# Nanobody variants against Regulator of sigma D

Target, Regulator of sigma D: MLDNCRNARERWGGVSELIDRWLKERQELLVHYCDLSGTTDYSQTEALRTKFIKLCEVLVDYVSAGHFEIYEQLVQEAREFNDGGLELAAKLYPKIEQTTETALNFNDRLNGQSLTESEVRDLFQQLSELGETLESRFEMEDFLIEHLHNAHADKVMSSA

Starting nanobody, numbered sequentially along the chain: QVQLVESGGGLVQPGGSLRLSCAASGFTFSDYSMNWVRQPPGKGLEWVSGIMRGSGIKTYADSVEGRFTIIRDNDKKMVYLQMTSLKTEDTAVYYCARYDKYIGGSRRVHEGQGTQVTVSS

A model of the two together, with the target as the first chain:
């Protein structure tokens, strides 16, 4: 009896912890993005390449955790509460997937062993496009978290 | 303090149209996504439509897609729901809702008093 009530509260709390860790990774991604976007000297191509590689490592980890951990948990919660969350997820998930493709395509540009200064300048133009794409993605992810997870807090906390 | 005031509800025949309005105050309106939710008689709240803060992406529940249009005006701090081809199943109290940003753990939903829409012959 108590285990069932505690299990529902523990599942909601466990998803909140996953979301918090994931949003910390988003913050780390933004730190690397802003460090690169503030660059004024494009001649240091090897040092910049190292920074782009680190950005892409965090980027791929972030989008992967979304697809394999976070979205699945949000959908499971929406299914349990049956309040329109599944319909919202179905509307937004294809759009989020398009931004994942943009992120992976950006990562694929770092296939070579070194970069010329011309290639660095091209990457910085694409970094600006990536930033706009990520802003749109984060907005959709925040909307999903609000509707699929946070809206349920009062329902699970009221059984204490 | 956050205030949301809905208006524009009323009695309408099936196939009719209404436009709901939501006046927002007490916060930086353009920083928040806005939603319409509704409560049919004897039922819980259900999400109807949303519009995002930056991109302006609009989303709709399947039951209203093609019939309802959500609109925001950041200058006037207004959200609208243009409803057409109304059905008896659309009868509900309609609420404008703003969600707080995620800050770890819990968030609050702010909503107004609601506006009654009744679709009846």

None of these binders has been made or assayed; all structures and binding effects are predictions.

## Trial 1: Y99N

Y99N is predicted to be damaging relative to the starting nanobody, which serves as the reference. Binder Y99, in the CDR3 loop, lies against target E146, H147 and A151. With asparagine, the nanobody cannot be placed reliably on the target. A short amide probably cannot cover the stretch of helix that the aromatic ring does, and Y99 stays.

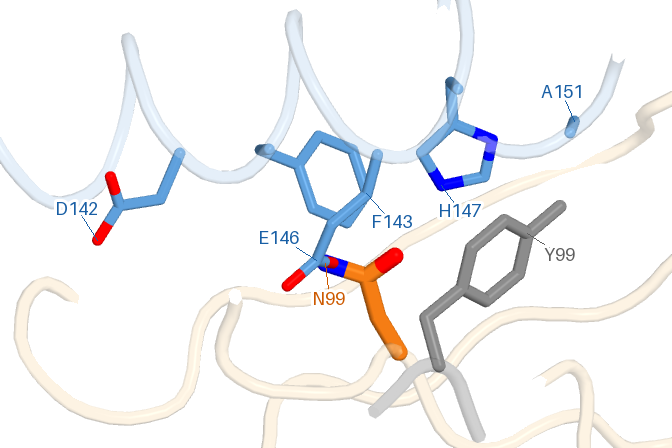
Y99N laid onto the reference pose, with the old side chain in gray, the new one in orange and target D142, F143, E146, H147 and A151 in blue. Dashes in these pictures mark polar contacts in a single prediction; the text goes by what most predictions agree on, which may be fewer bonds.

## Trial 2: Y99L

Y99L comes out behind the reference in the prediction. Leucine is hydrophobic, yet it gives no dependable model in which to check the contacts with target E146, H147 and A151. Nonpolar character alone seems insufficient, which suggests that the reach or flat face of tyrosine matters. The reference is unchanged.

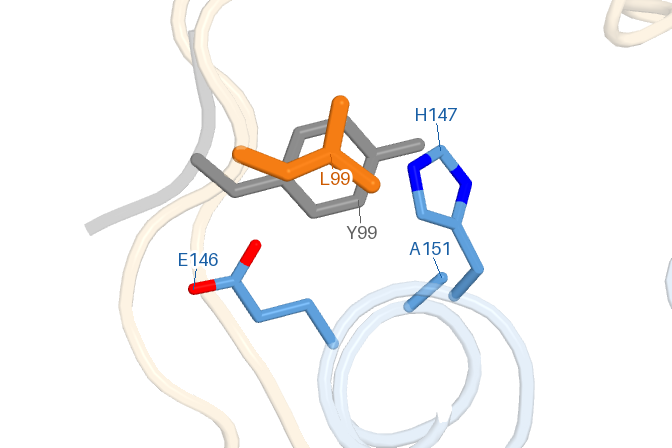
Y99L superimposed on the reference pose, beside target E146, H147 and A151.

## Trial 3: G54K

The G54K variant is expected to be a much stronger binder and becomes the reference. In CDR2, binder G54 offers only a backbone hydrogen bond to target E139. Lysine keeps that bond and adds a salt bridge to target E135, a helical turn away. Elsewhere, binder S33 gains a hydrogen bond to target E146, binder K101 gains a backbone hydrogen bond to target N150, and binder R107 settles against target W12.

A positive charge suits this acidic face, where binder R53 already pairs with target D142. The new salt bridge is the most direct explanation, although the more distant gains may contribute.

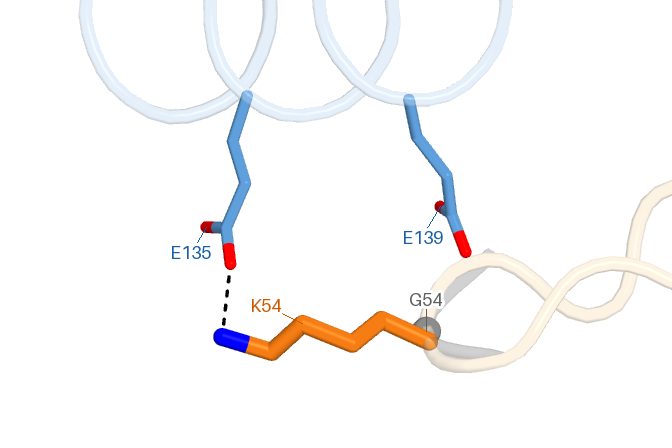
G54K with target E135 and E139.

## Trial 4: G50V

G50V is computed to be highly unfavorable against the reference, which now carries K54. Binder G50, at the base of CDR2, only grazes target F143, and the valine variant has no trustworthy bound arrangement. Light contact need not mean there is a cavity to fill: the absence of a side chain may be what leaves room for the target's ring. Glycine is retained.

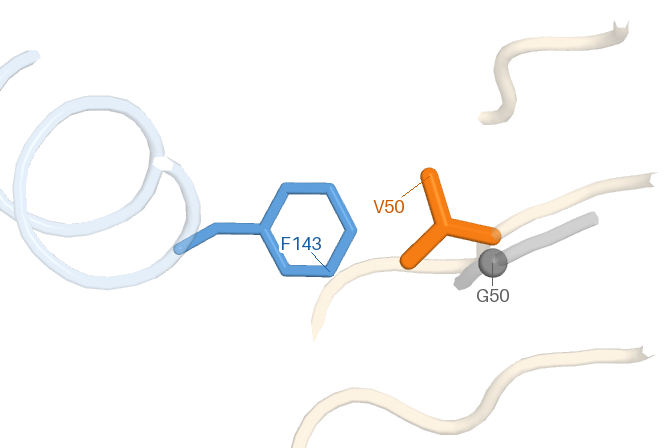
G50V next to target F143.

## Trial 5: D100E

The prediction puts D100E far behind the reference, so it is dropped. At this CDR3 position, both aspartate and glutamate make a backbone hydrogen bond to target N150. The differences lie elsewhere: binder S33 loses its hydrogen bond to target E146, and binder N35 and R107 no longer rest against target H147 and W12, respectively. The extra methylene may shift how the loop sits, but the local contact does not explain so large a penalty.

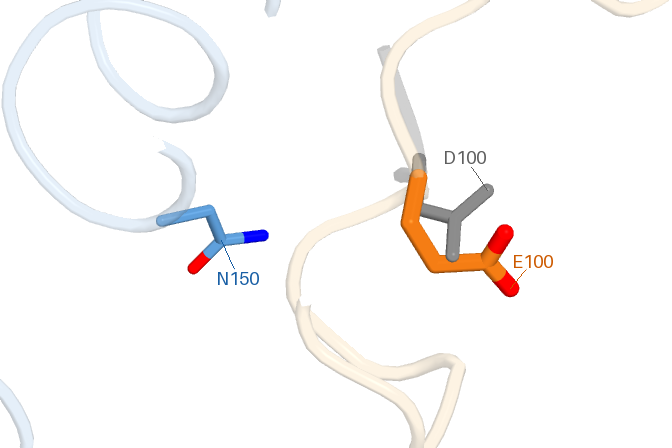
D100E alongside target N150.

## Trial 6: Y102T

Y102T is predicted to be severely damaging. In the reference, binder Y102 of CDR3 nestles among target S16, I19, D20 and L23 on one helix and target I145, H149 and N150 on another. It also hydrogen-bonds to target D20 and the backbone of target S16. The threonine variant yields no credible complex. Threonine has a hydroxyl but is probably too short to span the helices or reach those polar partners, so Y102 remains.

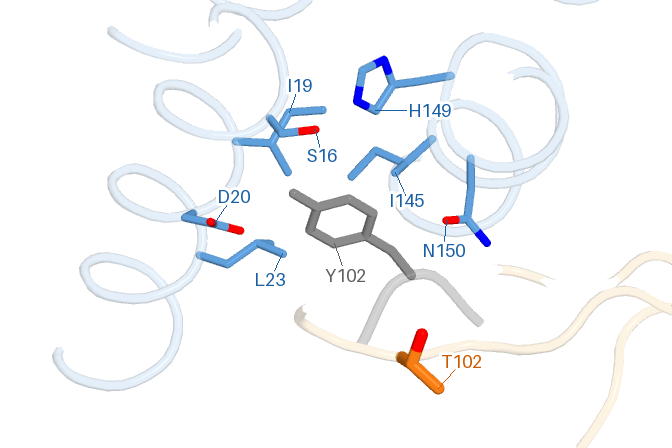
Y102T overlaid on the reference pose, among target S16, I19, D20, L23, I145, H149 and N150.

## Trial 7: V109M

With V109M, the nanobody is expected to be a much weaker binder than the reference. Binder V109, late in CDR3, makes a nonpolar contact with target A151. Methionine finds no lasting contact with the target, and the hydrogen bond from binder S33 to target E146 disappears. A compact, branched side chain plausibly fits against the small alanine better than a long, flexible one. Valine is kept.

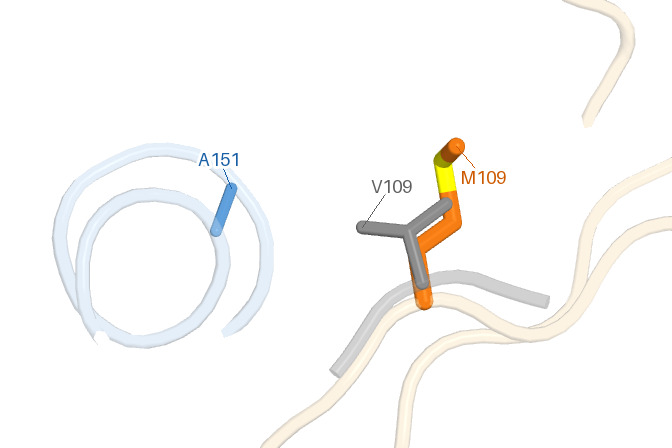
V109M near target A151.

## Trial 8: Y99N

Y99N, now made in the K54 background, comes out far behind in the prediction and is set aside. The reference tyrosine still covers target E146, H147 and A151, whereas asparagine leaves the binding mode uncertain. The added salt bridge in CDR2 apparently cannot make up for removing this ring from CDR3.

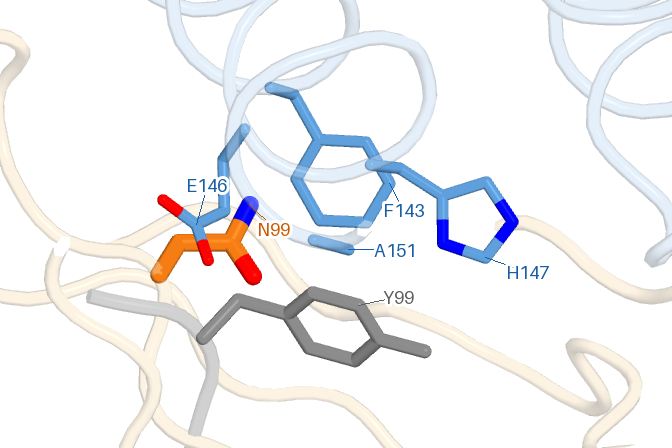
Y99N with target F143, E146, H147 and A151.

## Trial 9: S55G

S55G is computed to be strongly unfavorable, and the reference stands. Binder S55 in CDR2 holds target E139 through both backbone and side-chain hydrogen bonds, next to the backbone bonds from binder R53 and K54. No reliable placement emerges with glycine. Removing the hydroxyl and loosening the backbone could each disrupt this cradle around the target's carboxylate.

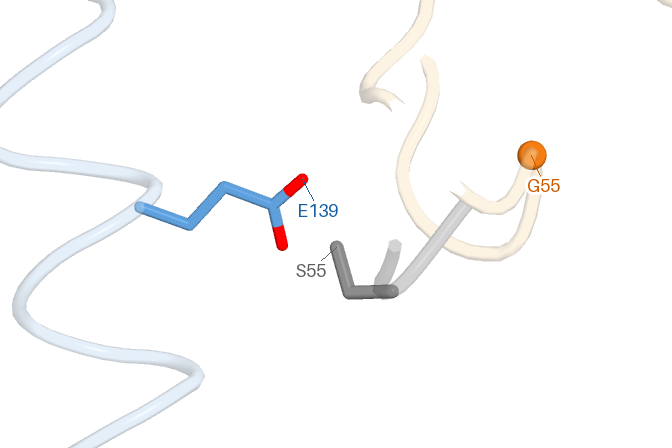
S55G placed on the reference pose, with target E139.

## Trial 10: G50Y

A much weaker binder is expected from G50Y. Where binder G50 just brushes target F143, tyrosine introduces a large ring, and the complex can no longer be modelled with confidence. Valine and tyrosine differ greatly in shape yet fare alike, which supports the inference that there is little room here. G50 stays in the reference.

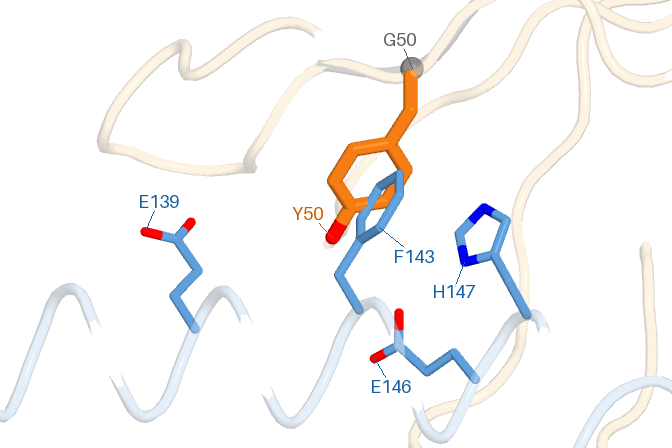
G50Y laid over the reference pose, with target E139, F143, E146 and H147.

## Trial 11: V109K

V109K falls far behind the reference in the prediction and is not carried forward. Binder V109 leans on target A151, while the lysine variant has no well-defined position on the target. Like methionine, lysine is long and flexible, and it also brings a charge to a nonpolar contact. Even on an acidic target, positive charge seems to need a suitably placed partner.

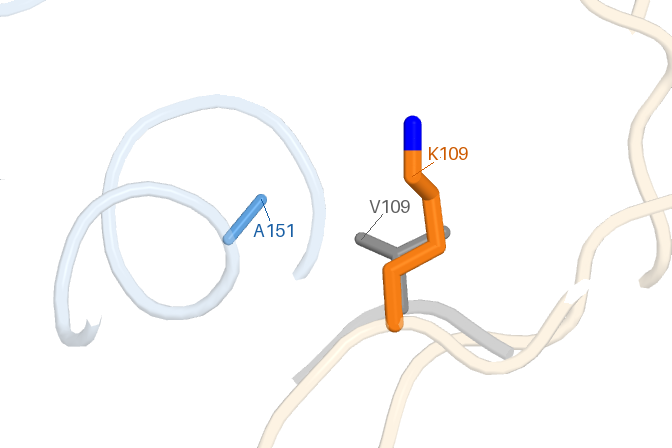
V109K beside target A151.

## Trial 12: I103M

I103M is predicted to be damaging. Isoleucine and methionine at this CDR3 position both contact target L23, but the variant loses the hydrogen bond from binder S33 to target E146 and the backbone bond from binder K101 to target N150. The β-branched isoleucine may help hold the loop in shape, an indirect role that the shared contact would not reveal. The reference keeps I103.

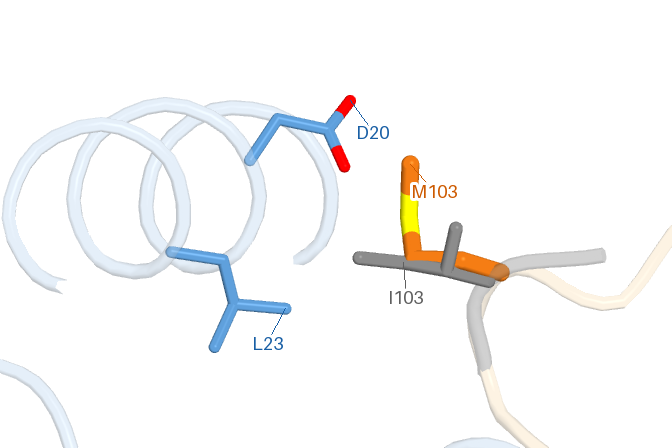
I103M with target D20 and L23.

## Trial 13: S33D

S33D comes out ahead in the prediction and joins G54K in the reference. Binder S33, in CDR1, touches target F143 and hydrogen-bonds to target E146. Aspartate preserves the contact with the ring, gives up the hydrogen bond and puts a negative charge near target E139 and E146. Those changes would ordinarily be a cost, so the contacts do not explain the gain. They also suggest caution in blaming earlier setbacks on the loss of the serine's hydrogen bond alone.

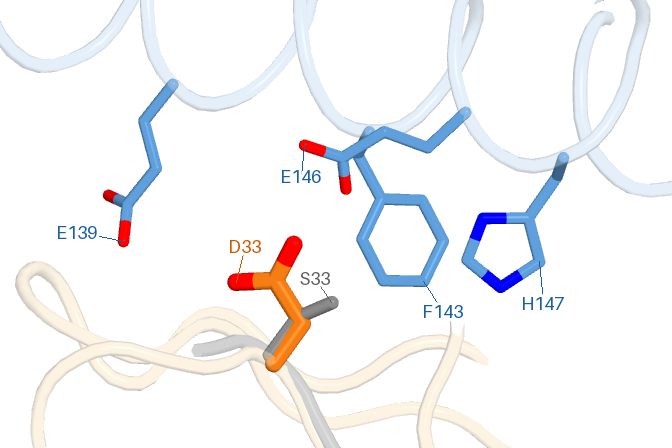
S33D among target E139, F143, E146 and H147.

## Trial 14: N35Y

Against the reference carrying S33D+G54K, N35Y is computed to be unfavorable. Binder N35, at the end of CDR1, touches and hydrogen-bonds to target H147. Tyrosine instead lies against target F143, with hydrogen bonds to that residue's backbone and to target E146.

The effects spread across the interface. Binder D33 gains contact with target E146, while binder W47 meets target E87 and forms a backbone-to-backbone hydrogen bond with target D83. Meanwhile, binder I57 parts from target M140, and binder K101 and Y102 lose their hydrogen bonds to target N150 and D20, respectively. The larger side chain appears to reseat the nanobody at a net cost, and N35 is retained.

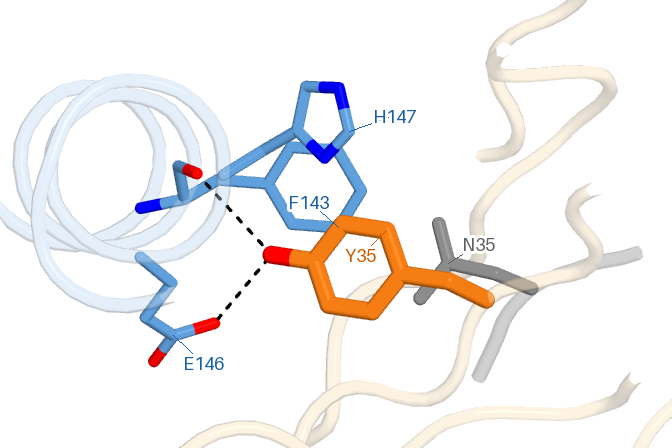
N35Y with target F143, E146 and H147.

## Trial 15: Y99N

In the S33D+G54K background, Y99N is expected to give a much weaker binder. The reference again sets binder Y99 against target E146, H147 and A151, and asparagine again gives no convincing bound structure. The preference for tyrosine thus holds in each background examined, and the mutation is discarded.

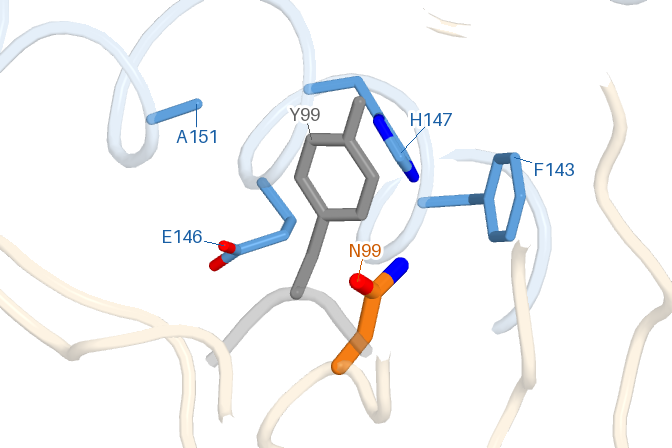
Y99N shown against target F143, E146, H147 and A151.

## Trial 16: Y102R

Y102R is predicted to be highly damaging, leaving the reference as it is. Binder Y102 sits among target I19, D20, L23, I145, H149 and N150, with hydrogen bonds to target D20 and the backbone of target S16. Arginine could in principle pair with the aspartate, but the variant's placement is too uncertain to assign contacts. Taken with threonine, this suggests that neither length nor a hydroxyl alone replaces an aromatic ring in this partly hydrophobic site.

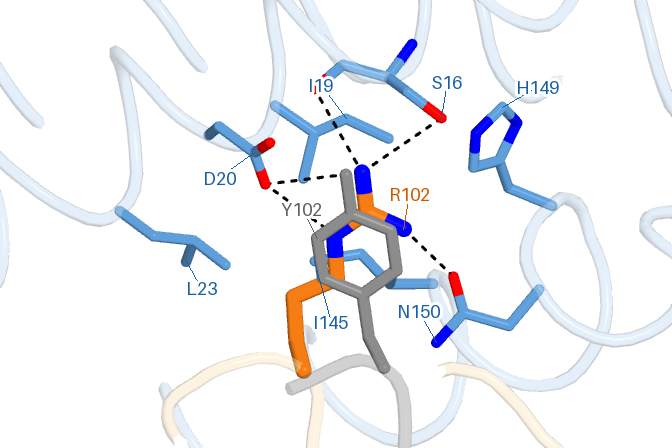
Y102R superimposed on the reference pose, with target S16, I19, D20, L23, I145, H149 and N150.

## Final design

The best design overall carries S33D+G54K. It is expected to be a much stronger binder than the starting nanobody, and its interface is modelled with moderate confidence.

Final sequence: QVQLVESGGGLVQPGGSLRLSCAASGFTFSDYDMNWVRQPPGKGLEWVSGIMRKSGIKTYADSVEGRFTIIRDNDKKMVYLQMTSLKTEDTAVYYCARYDKYIGGSRRVHEGQGTQVTVSS

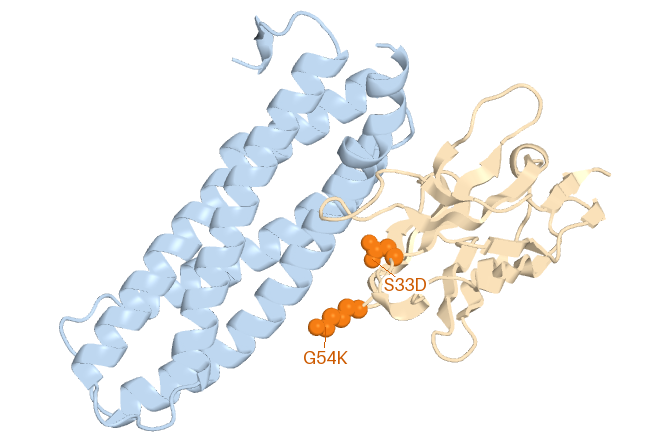
The whole final complex, with the target in pale blue, the binder in pale orange and the side chains from S33D+G54K as orange spheres.

## What the target wants from a binder

Along the acidic stretch formed by target E135, E139 and D142, the predictions favor positive side chains and hydrogen-bond donors in CDR2. Binder R53 and K54 supply the salt bridges, and binder S55 adds a hydroxyl. Nearby, binder M52, I57, T59 and W47 cover a hydrophobic surface made of target L88, L92, M140 and F143, while binder D62 and E65 pair with target K91, although no trial varies these surrounding positions.

Around target F143 and H147, the predictions favor small residues: glycine at binder position 50, asparagine at 35 and aspartate at 33. The last of these has no clear explanation in the contacts.

In CDR3, they favor tyrosine at binder position 99, lying along a target helix, and at 102, bridging helices with both ring packing and hydrogen bonds. Compact, branched hydrophobic residues suit binder positions 103 and 109, opposite target L23 and A151, and aspartate is preferred to glutamate at binder position 100.

The changes to avoid in the binder, according to the predictions, are replacing either tyrosine with a nonaromatic residue, adding bulk at 35 or 50, removing the serine side chain at 55, and placing long, flexible side chains at 103 or 109.